# Substitutions in a nanobody designed against a BlaI/MecI/CopY family regulator

A tyrosine on one of the target's helices meets the CDR3 loop of the nanobody, offering both an aromatic ring and a hydrogen-bonding hydroxyl. The target is a BlaI/MecI/CopY family transcriptional regulator from Ferrimicrobium. Every structure and outcome described here is computed, not measured.

Target sequence: MGDERKARQVKRNSIAGIKVGQLEERVMGVLLNAQRPLTGREIHDGLGEPRRAYTTVMTILNRLVEKGLVNRANEDGVFRYSVIGGIDRLAAKEIDRLLATSEDPRRVLMYFVDEIHDETLLAELAELIERQQDS

Starting nanobody: EVQLVESGGGVVQPGRSLRLSCAASGFTLSKYLMHWVRQAPGKGLEWIGNIIDEGNTAYNPSLKSLVTISRDDSTNTLYLQMNSLRAEDTAIYYCARQDEETDRLDYWGKGTLVTVSS

Here is the predicted structure of the unmutated complex.
Amino acid sequence: MGDERKARQVKRNSIAGIKVGQLEERVMGVLLNAQRPLTGREIHDGLGEPRRAYTTVMTILNRLVEKGLVNRANEDGVFRYSVIGGIDRLAAKEIDRLLATSEDPRRVLMYFVDEIHDETLLAELAELIERQQDS
Amino acid sequence: EVQLVESGGGVVQPGRSLRLSCAASGFTLSKYLMHWVRQAPGKGLEWIGNIIDEGNTAYNPSLKSLVTISRDDSTNTLYLQMNSLRAEDTAIYYCARQDEETDRLDYWGKGTLVTVSS
């Protein structure tokens, strides 16, 4: 999806509090949608248009691995890539999409926080927000 | 014909540094994803890192602080700089070219032996 503009008006692109570029975000999307480890060739082909050089995709994958967002493993003599924490990242991506399509994202977040009954989770969320702002 | 020839191996003392070379012929090194891989005695292959067009590199996390991959396009030569060598770094070191259609390391050199010994 990524369309739409999504146009995100965030101060910076990030995943789990880690800054990412726009192409990095698209590669993460391809990996998450696959729900299985992919080779560099499969990722390259999955990005669609505009078509990019294979080495550009591999540069992005190297950056994502270094940032701790993607795991690289050798399987049968070929490197395959997967998203660290993949199912939880899919959930976070869906939350972001819902916020981007809502009439009032601030109100959605207000209702979401009001429904959190786990005090430990609330404290952890507050800590995460503070860490993000201190970067 | 595609050829890769590693050199620069030998016996070194622990704590020293060593730079390995990989001379490429039959293709332009800068147009391909190139790797360094090693094999210690009695062990499997261990990936060290790669270098991508324009000098972008990635490393095995366990070796990241100890190694640097670079290349000289004017001589079509790939380098592996290794620092603070330990006995466990004793291995045959290979450079390899990745095939972009299969994602495999299908072209390898013969390797160069590094022995770290006091």
């Amino acid at each position: 999806m990524g369309d739409e503009r999504k146009a995100r008006q965030v101060k910076r692109n990030s995943i789990a509090g880690i800054k990412v570029g726009q192409l990095e975000e698209r590669v993460m999307g391809v990996l998450l949608n696959a729900q299985r480890p992919l080779t560099g060739r499969e990722i390259h082909d999955g990005l669609g248009e505009p078509r990019r050089a294979y080495t550009t995709v591999m540069t992005i994958l190297n950056r994502l691995v270094e940032k701790g967002l993607v795991n690289r493993a050798n399987e049968d003599g070929v490197f395959r890539y997967s998203v660290i924490g993949g199912i939880d990242r899919l959930a976070a991506k869906e939350i972001d999409r819902l916020l981007a399509t809502s009439e009032d994202p601030r109100r959605v977040l207000m209702y979401f926080v009001d429904e959190i009954h786990d005090e430990t989770l609330l404290a952890e969320l507050a800590e995460l927000i503070e860490r993000q702002q201190d970067s | 014909e595609v050829q890769l020839v590693e050199s620069g191996g030998g016996v070194v003392q622990p704590g020293r540094s060593l730079r390995l070379s990989c001379a490429a012929s039959g293709f332009t090194l800068s147009k391909y994803l190139m790797h360094w891989v090693r094999q210690a005695p009695g062990k499997g292959l261990e990936w060290i890192g790669n270098i991508i067009d324009e000098g972008n590199t990635a490393y095995n996390p366990s070796l990241k602080s100890l190694v640097t991959i670079s290349r000289d396009d004017s001589t079509n030569t790939l380098y592996l700089q290794m620092n603070s060598l330990r006995a466990e770094d004793t291995a045959i070191y290979y450079c390899a070219r990745q095939d972009e259609e299969t994602d495999r390391l299908d072209y390898w050199g013969k390797g160069t032996l590094v022995t770290v010994s006091s």

Residues are numbered sequentially along each chain, not by an antibody scheme. Initially, CDR3 covers target T39 to R41, Y54, D76 and V78, while CDR2 lies along the helix bearing T55, M58, T59 and N62. Each mutant is made from the template, meaning the best design so far.

(1) N56M replaces a CDR2 asparagine that rests against target T59. The mutant ranks lower than the starting design. Methionine still touches T59, and contacts appear elsewhere with target E66 and G77, so the contacts do not explain the drop.

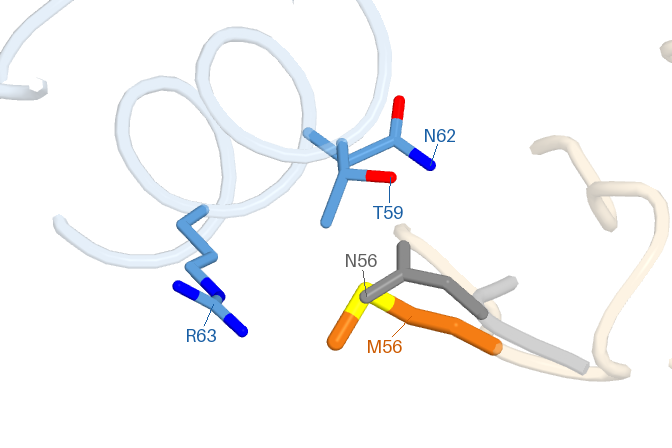
N56M near target T59, N62 and R63, with the old side chain gray, the new one orange and target residues blue. In every panel, a dashed line is a polar contact in that particular model; the description keeps to bonds found in a majority of the models.

(2) I52T/A58R alters two CDR2 residues: I52, which lies against target T55 and M58, and A58, which touches target N62. The pair is expected to reduce affinity greatly. No reliable binding pose emerges. Lost hydrophobic surface at 52 or crowding by arginine at 58 could be responsible.

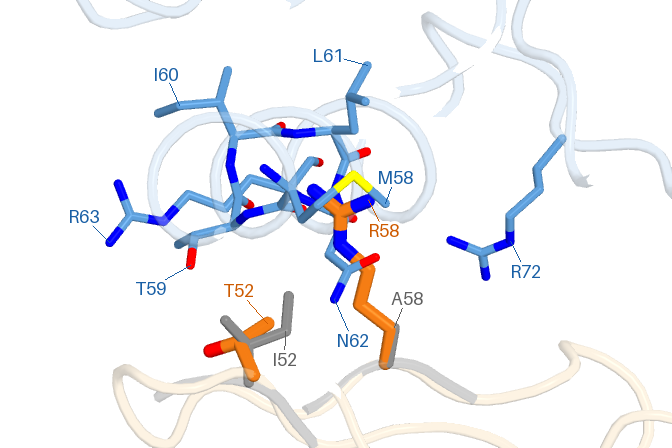
I52T/A58R laid onto the earlier design's pose, near target M58, T59, N62 and R72.

(3) R104F changes a CDR3 arginine that hydrogen-bonds to the backbone of target D76 and leans on V78. This mutant ranks worse, and its placement on the target is uncertain. Phenylalanine cannot donate the side-chain hydrogen bond, which may account for the result.

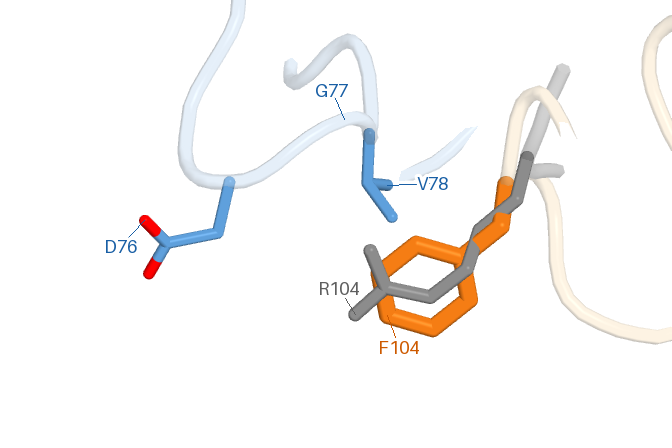
R104F beside target D76, G77 and V78.

(4) I52V shortens the CDR2 side chain that contacts target T55 and M58. The substitution is predicted to boost binding, and the mutant becomes the template. Valine keeps both contacts and adds target T59. A smaller branched side chain probably lets the loop settle more closely against the helix.

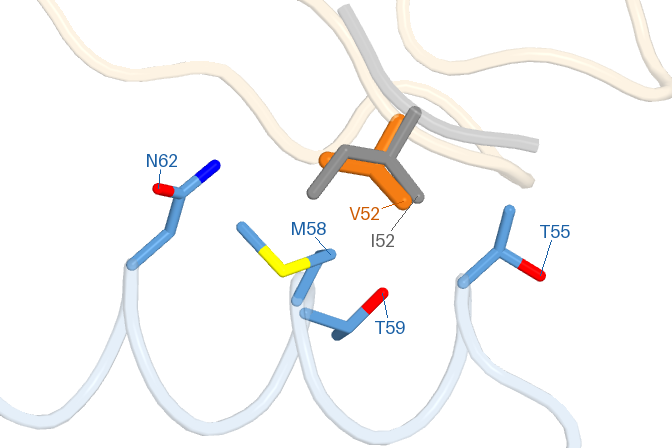
I52V among target T55, M58, T59 and N62.

(5) V52L/D103E replaces that valine, seated on target T55, M58 and T59, together with CDR3 D103, which hydrogen-bonds to target T39, Y54 and the R41 backbone. The double mutant ranks lower. Leucine trades T55 for N62, and binder N56 loses contact with T59. Glutamate retains the aspartate's hydrogen bonds and adds one to the target G40 backbone. Either larger side chain may disturb the fit, and their effects cannot be separated.

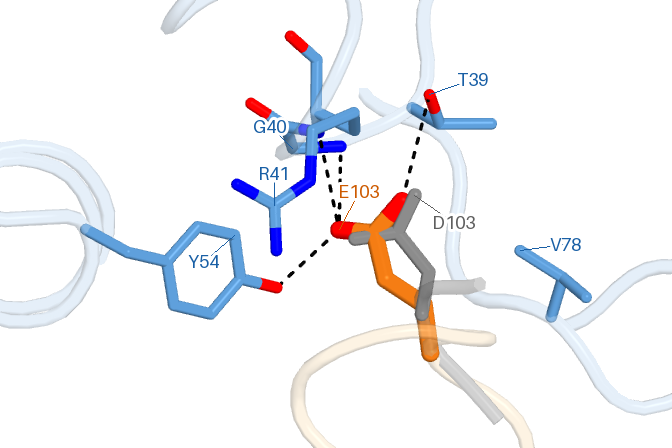
D103E with target T39, G40, R41, Y54 and V78.

(6) N50D puts a charge on a CDR2 residue that hydrogen-bonds to target N62. Binding is predicted to diminish sharply. Aspartate keeps that bond, but binder N56 loses the one it makes to N62 in the template. A carboxylate is costly to remove from water and cannot donate hydrogen bonds, so it plausibly upsets this cluster of neutral amides.

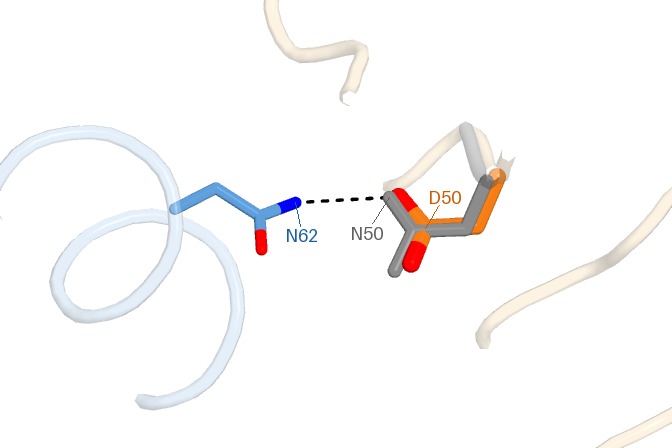
N50D next to target N62.

(7) N56R exchanges the CDR2 asparagine, which touches target T59 and hydrogen-bonds to N62, for a long cationic residue. The mutant ranks far worse and yields no dependable pose. Arginine may be too long to reproduce the amide's fit, and nearby target R63 could repel it.

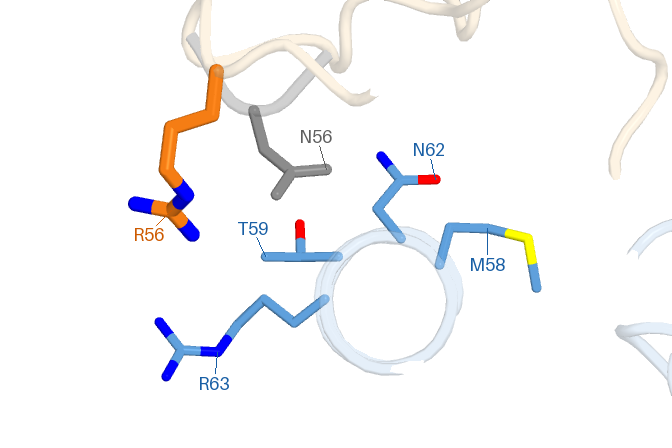
N56R near target M58, T59, N62 and R63.

(8) R104N places a short amide where CDR3 reaches target V78 and the D76 backbone. A large reduction in affinity is expected. The complex cannot be modelled with confidence. Together with R104F, this suggests that the position needs both reach and a hydrogen-bond donor.

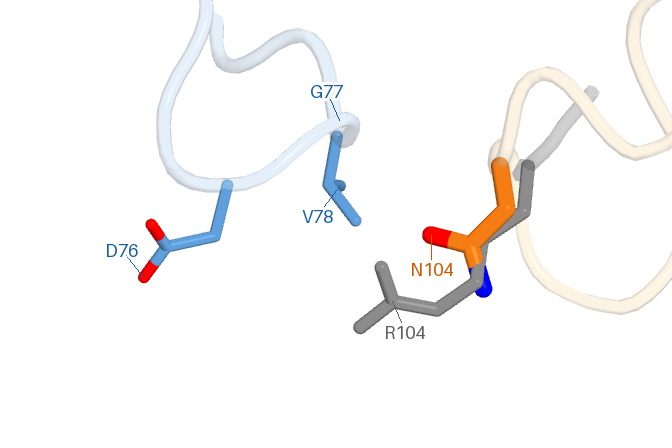
R104N beside target D76, G77 and V78.

(9) D99P affects a CDR3 residue that only grazes target Y54. It ranks far below the template. Proline makes no persistent target contact, binder Q98 loses its hydrogen bond to Y54, and V52 leaves target T55 and M58. New contacts form with target T59, E66 and F79. Proline's constrained backbone likely reshapes CDR3 and shifts the wider interface.

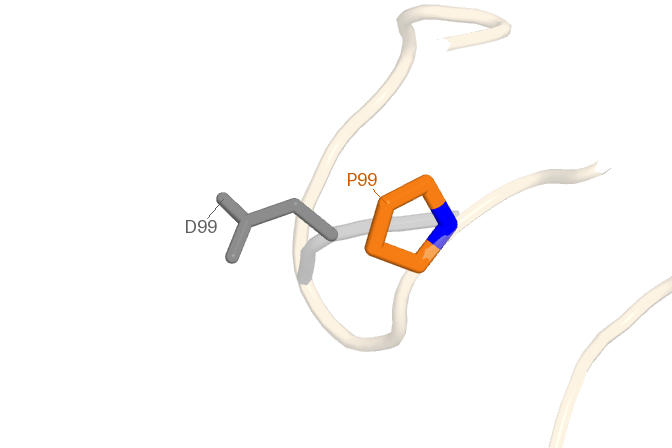
D99P, with no target residue close enough to be drawn.

(10) V52A trims the CDR2 side chain covering target T55, M58 and T59 to a methyl group. This is predicted to diminish binding substantially. Alanine merely brushes T59 and N62, and binder N56 loses its hydrogen bond to N62, although binder D53 now meets T55. Alanine appears too small for a space that valine fits better than isoleucine.

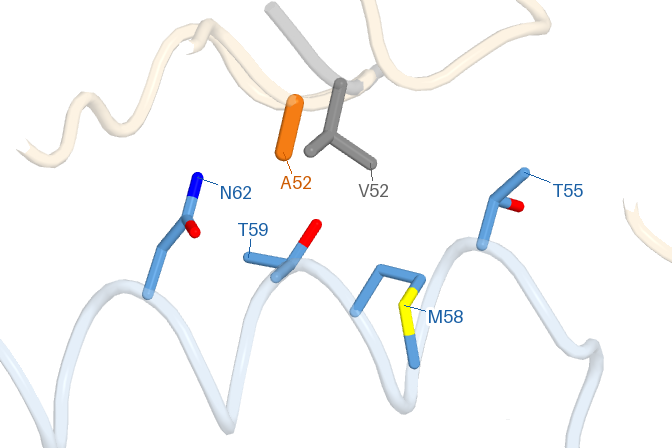
V52A among target T55, M58, T59 and N62.

(11) E54P/D106G removes acidic residues from CDR2 and CDR3, neither in sustained contact with the target. The mutant ranks higher, and both substitutions enter the template. The new residues make no lasting target contact either, so contacts offer no explanation. Altered loop conformation or reduced negative charge might contribute, but neither substitution can be credited alone.

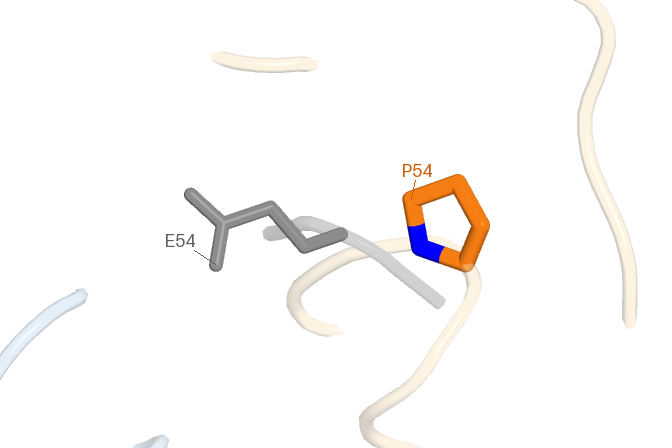
E54P, with the old binder laid onto the new pose and no target residue close enough to be drawn.

(12) E101D/T102Y changes adjacent CDR3 residues that, in this template, lightly touch target R41 and V78, respectively. The result ranks much worse, with no trustworthy pose. The shorter acid may reach R41 less easily, or the bulky tyrosine may displace the loop.

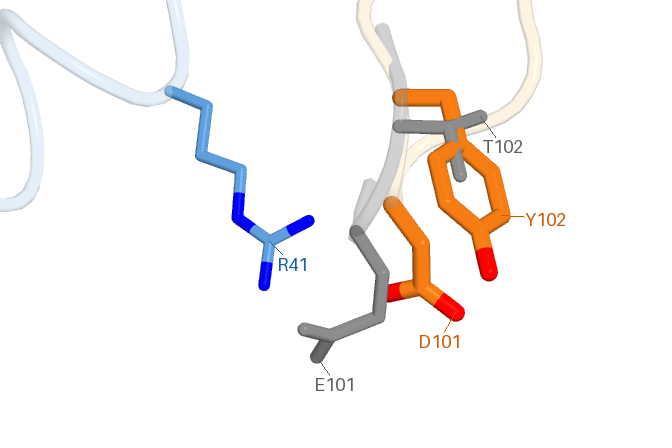
E101D/T102Y near target R41.

(13) N56D converts the CDR2 amide to an acid. In this template, N56 rests against target T59 and N62 and hydrogen-bonds to both, at T59 through the backbone. The substitution is expected to reduce affinity. Aspartate stays against T59 and forms a salt bridge with target R63, but those hydrogen bonds disappear, as does the contact of binder V52 with T59. The charge pair apparently does not compensate for losing the amide donor.

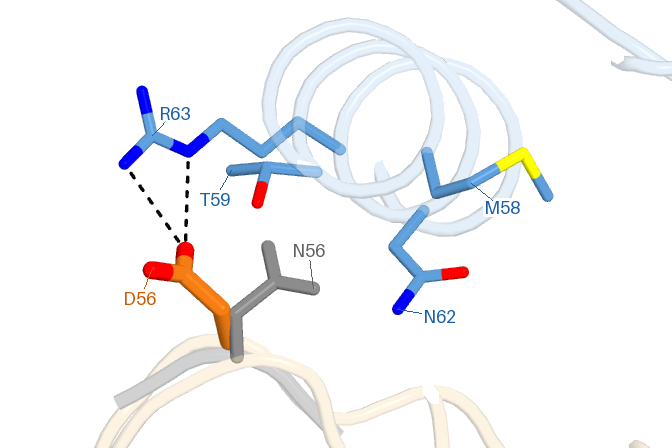
N56D with target M58, T59, N62 and R63.

(14) N56L/T57V makes two CDR2 positions hydrophobic: N56, bonded to target T59 and N62, and T57, in marginal contact with N62. The mutant ranks far lower. Leucine lies against target T59 and R63 without hydrogen bonding, and valine has no stable target contact. Loss of the amide is a likely cause, consistent with the other substitutions at 56, though T57V may contribute.

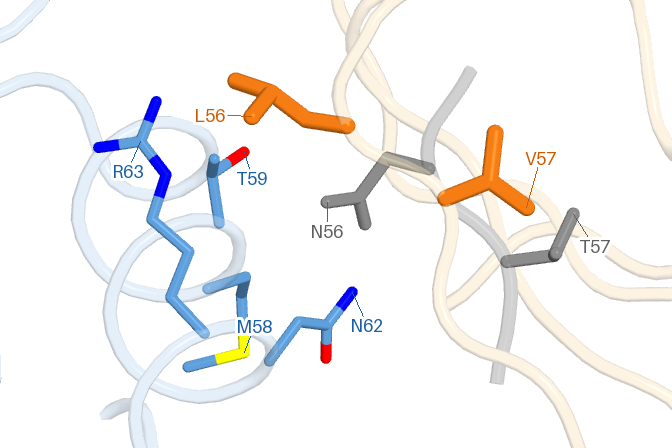
N56L/T57V near target M58, T59, N62 and R63.

(15) A58S adds a hydroxyl to the CDR2 alanine that abuts target N62. It is expected to enhance affinity and is carried into the template. Serine preserves the N62 contact and gains a hydrogen bond to target R72, probably because it supplies a polar group with little added bulk.

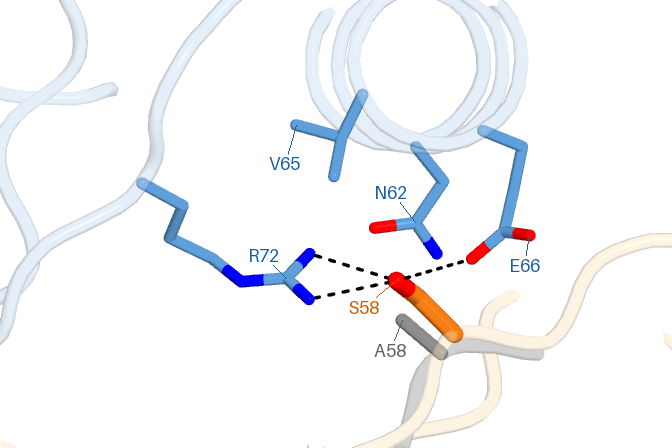
A58S with target N62, V65, E66 and R72.

(16) N50E/S58T enlarges two CDR2 residues: N50, which hydrogen-bonds to target N62, and S58, which touches N62 and bonds to R72. The combination is predicted to diminish binding greatly. Both new residues hydrogen-bond to N62, and glutamate forms a salt bridge with R72. However, position 58 loses its bond to R72, binder N56 no longer nestles against N62, and the salt bridge from framework K64 to target E66 breaks. As with N50D, an acid at 50 may be unfavorable, although threonine could also crowd the site.

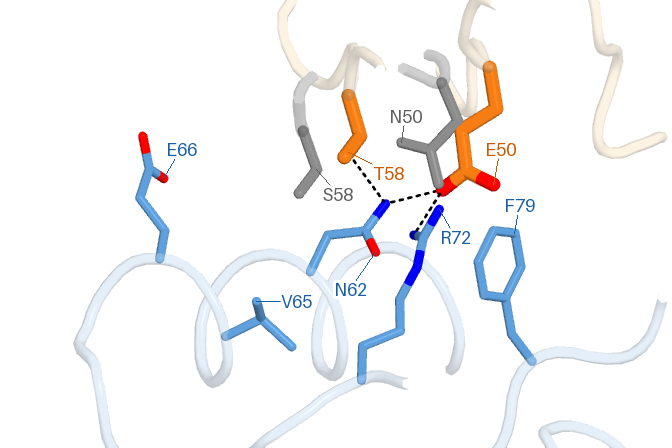
N50E/S58T among target N62, V65, E66, R72 and F79.

The best design overall is mutant 15, which carries I52V/E54P/A58S/D106G. It ranks far higher than the starting nanobody, and its interface is predicted with confidence.

Final sequence: EVQLVESGGGVVQPGRSLRLSCAASGFTLSKYLMHWVRQAPGKGLEWIGNIVDPGNTSYNPSLKSLVTISRDDSTNTLYLQMNSLRAEDTAIYYCARQDEETDRLGYWGKGTLVTVSS

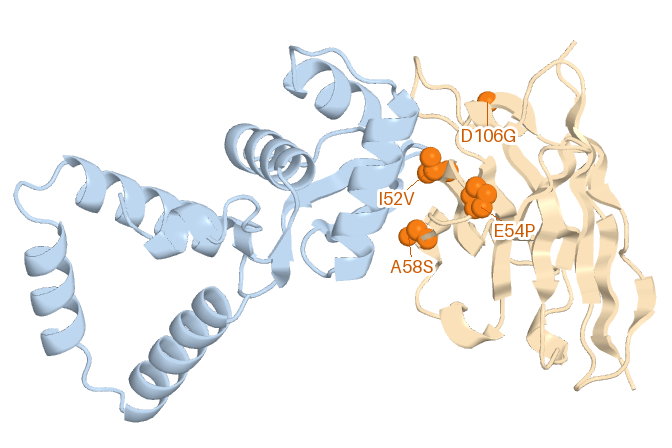
The whole final complex, with the target pale blue, the binder pale orange and side chains that differ from the start as orange spheres.

Along the target helix from T55 to N62, the predictions favor compact, neutral CDR2 side chains. These are valine at 52 for hydrophobic contact, asparagines at 50 and 56 for hydrogen bonds to target N62, and serine at 58 to reach target R72. In CDR3, they favor arginine at 104 against the target loop at D76. P54 and G106 are favored as a pair, without a direct role in contact.

The modelled interface also draws on binder D103 bonding to target T39, R41 and Y54, E101 pairing with R41, and Q98 and E100 meeting Y54. Binder L33 covers target M58, H35 and W47 lie against target F79, and K64 pairs with target E66. None of these binder positions is varied alone.

The predictions disfavor acids at 50, alanine at 52, charged or hydrophobic replacements at 56, proline at 99, and phenylalanine or asparagine at 104. They also favor keeping the existing polar network around target N62 over gaining a salt bridge at its expense.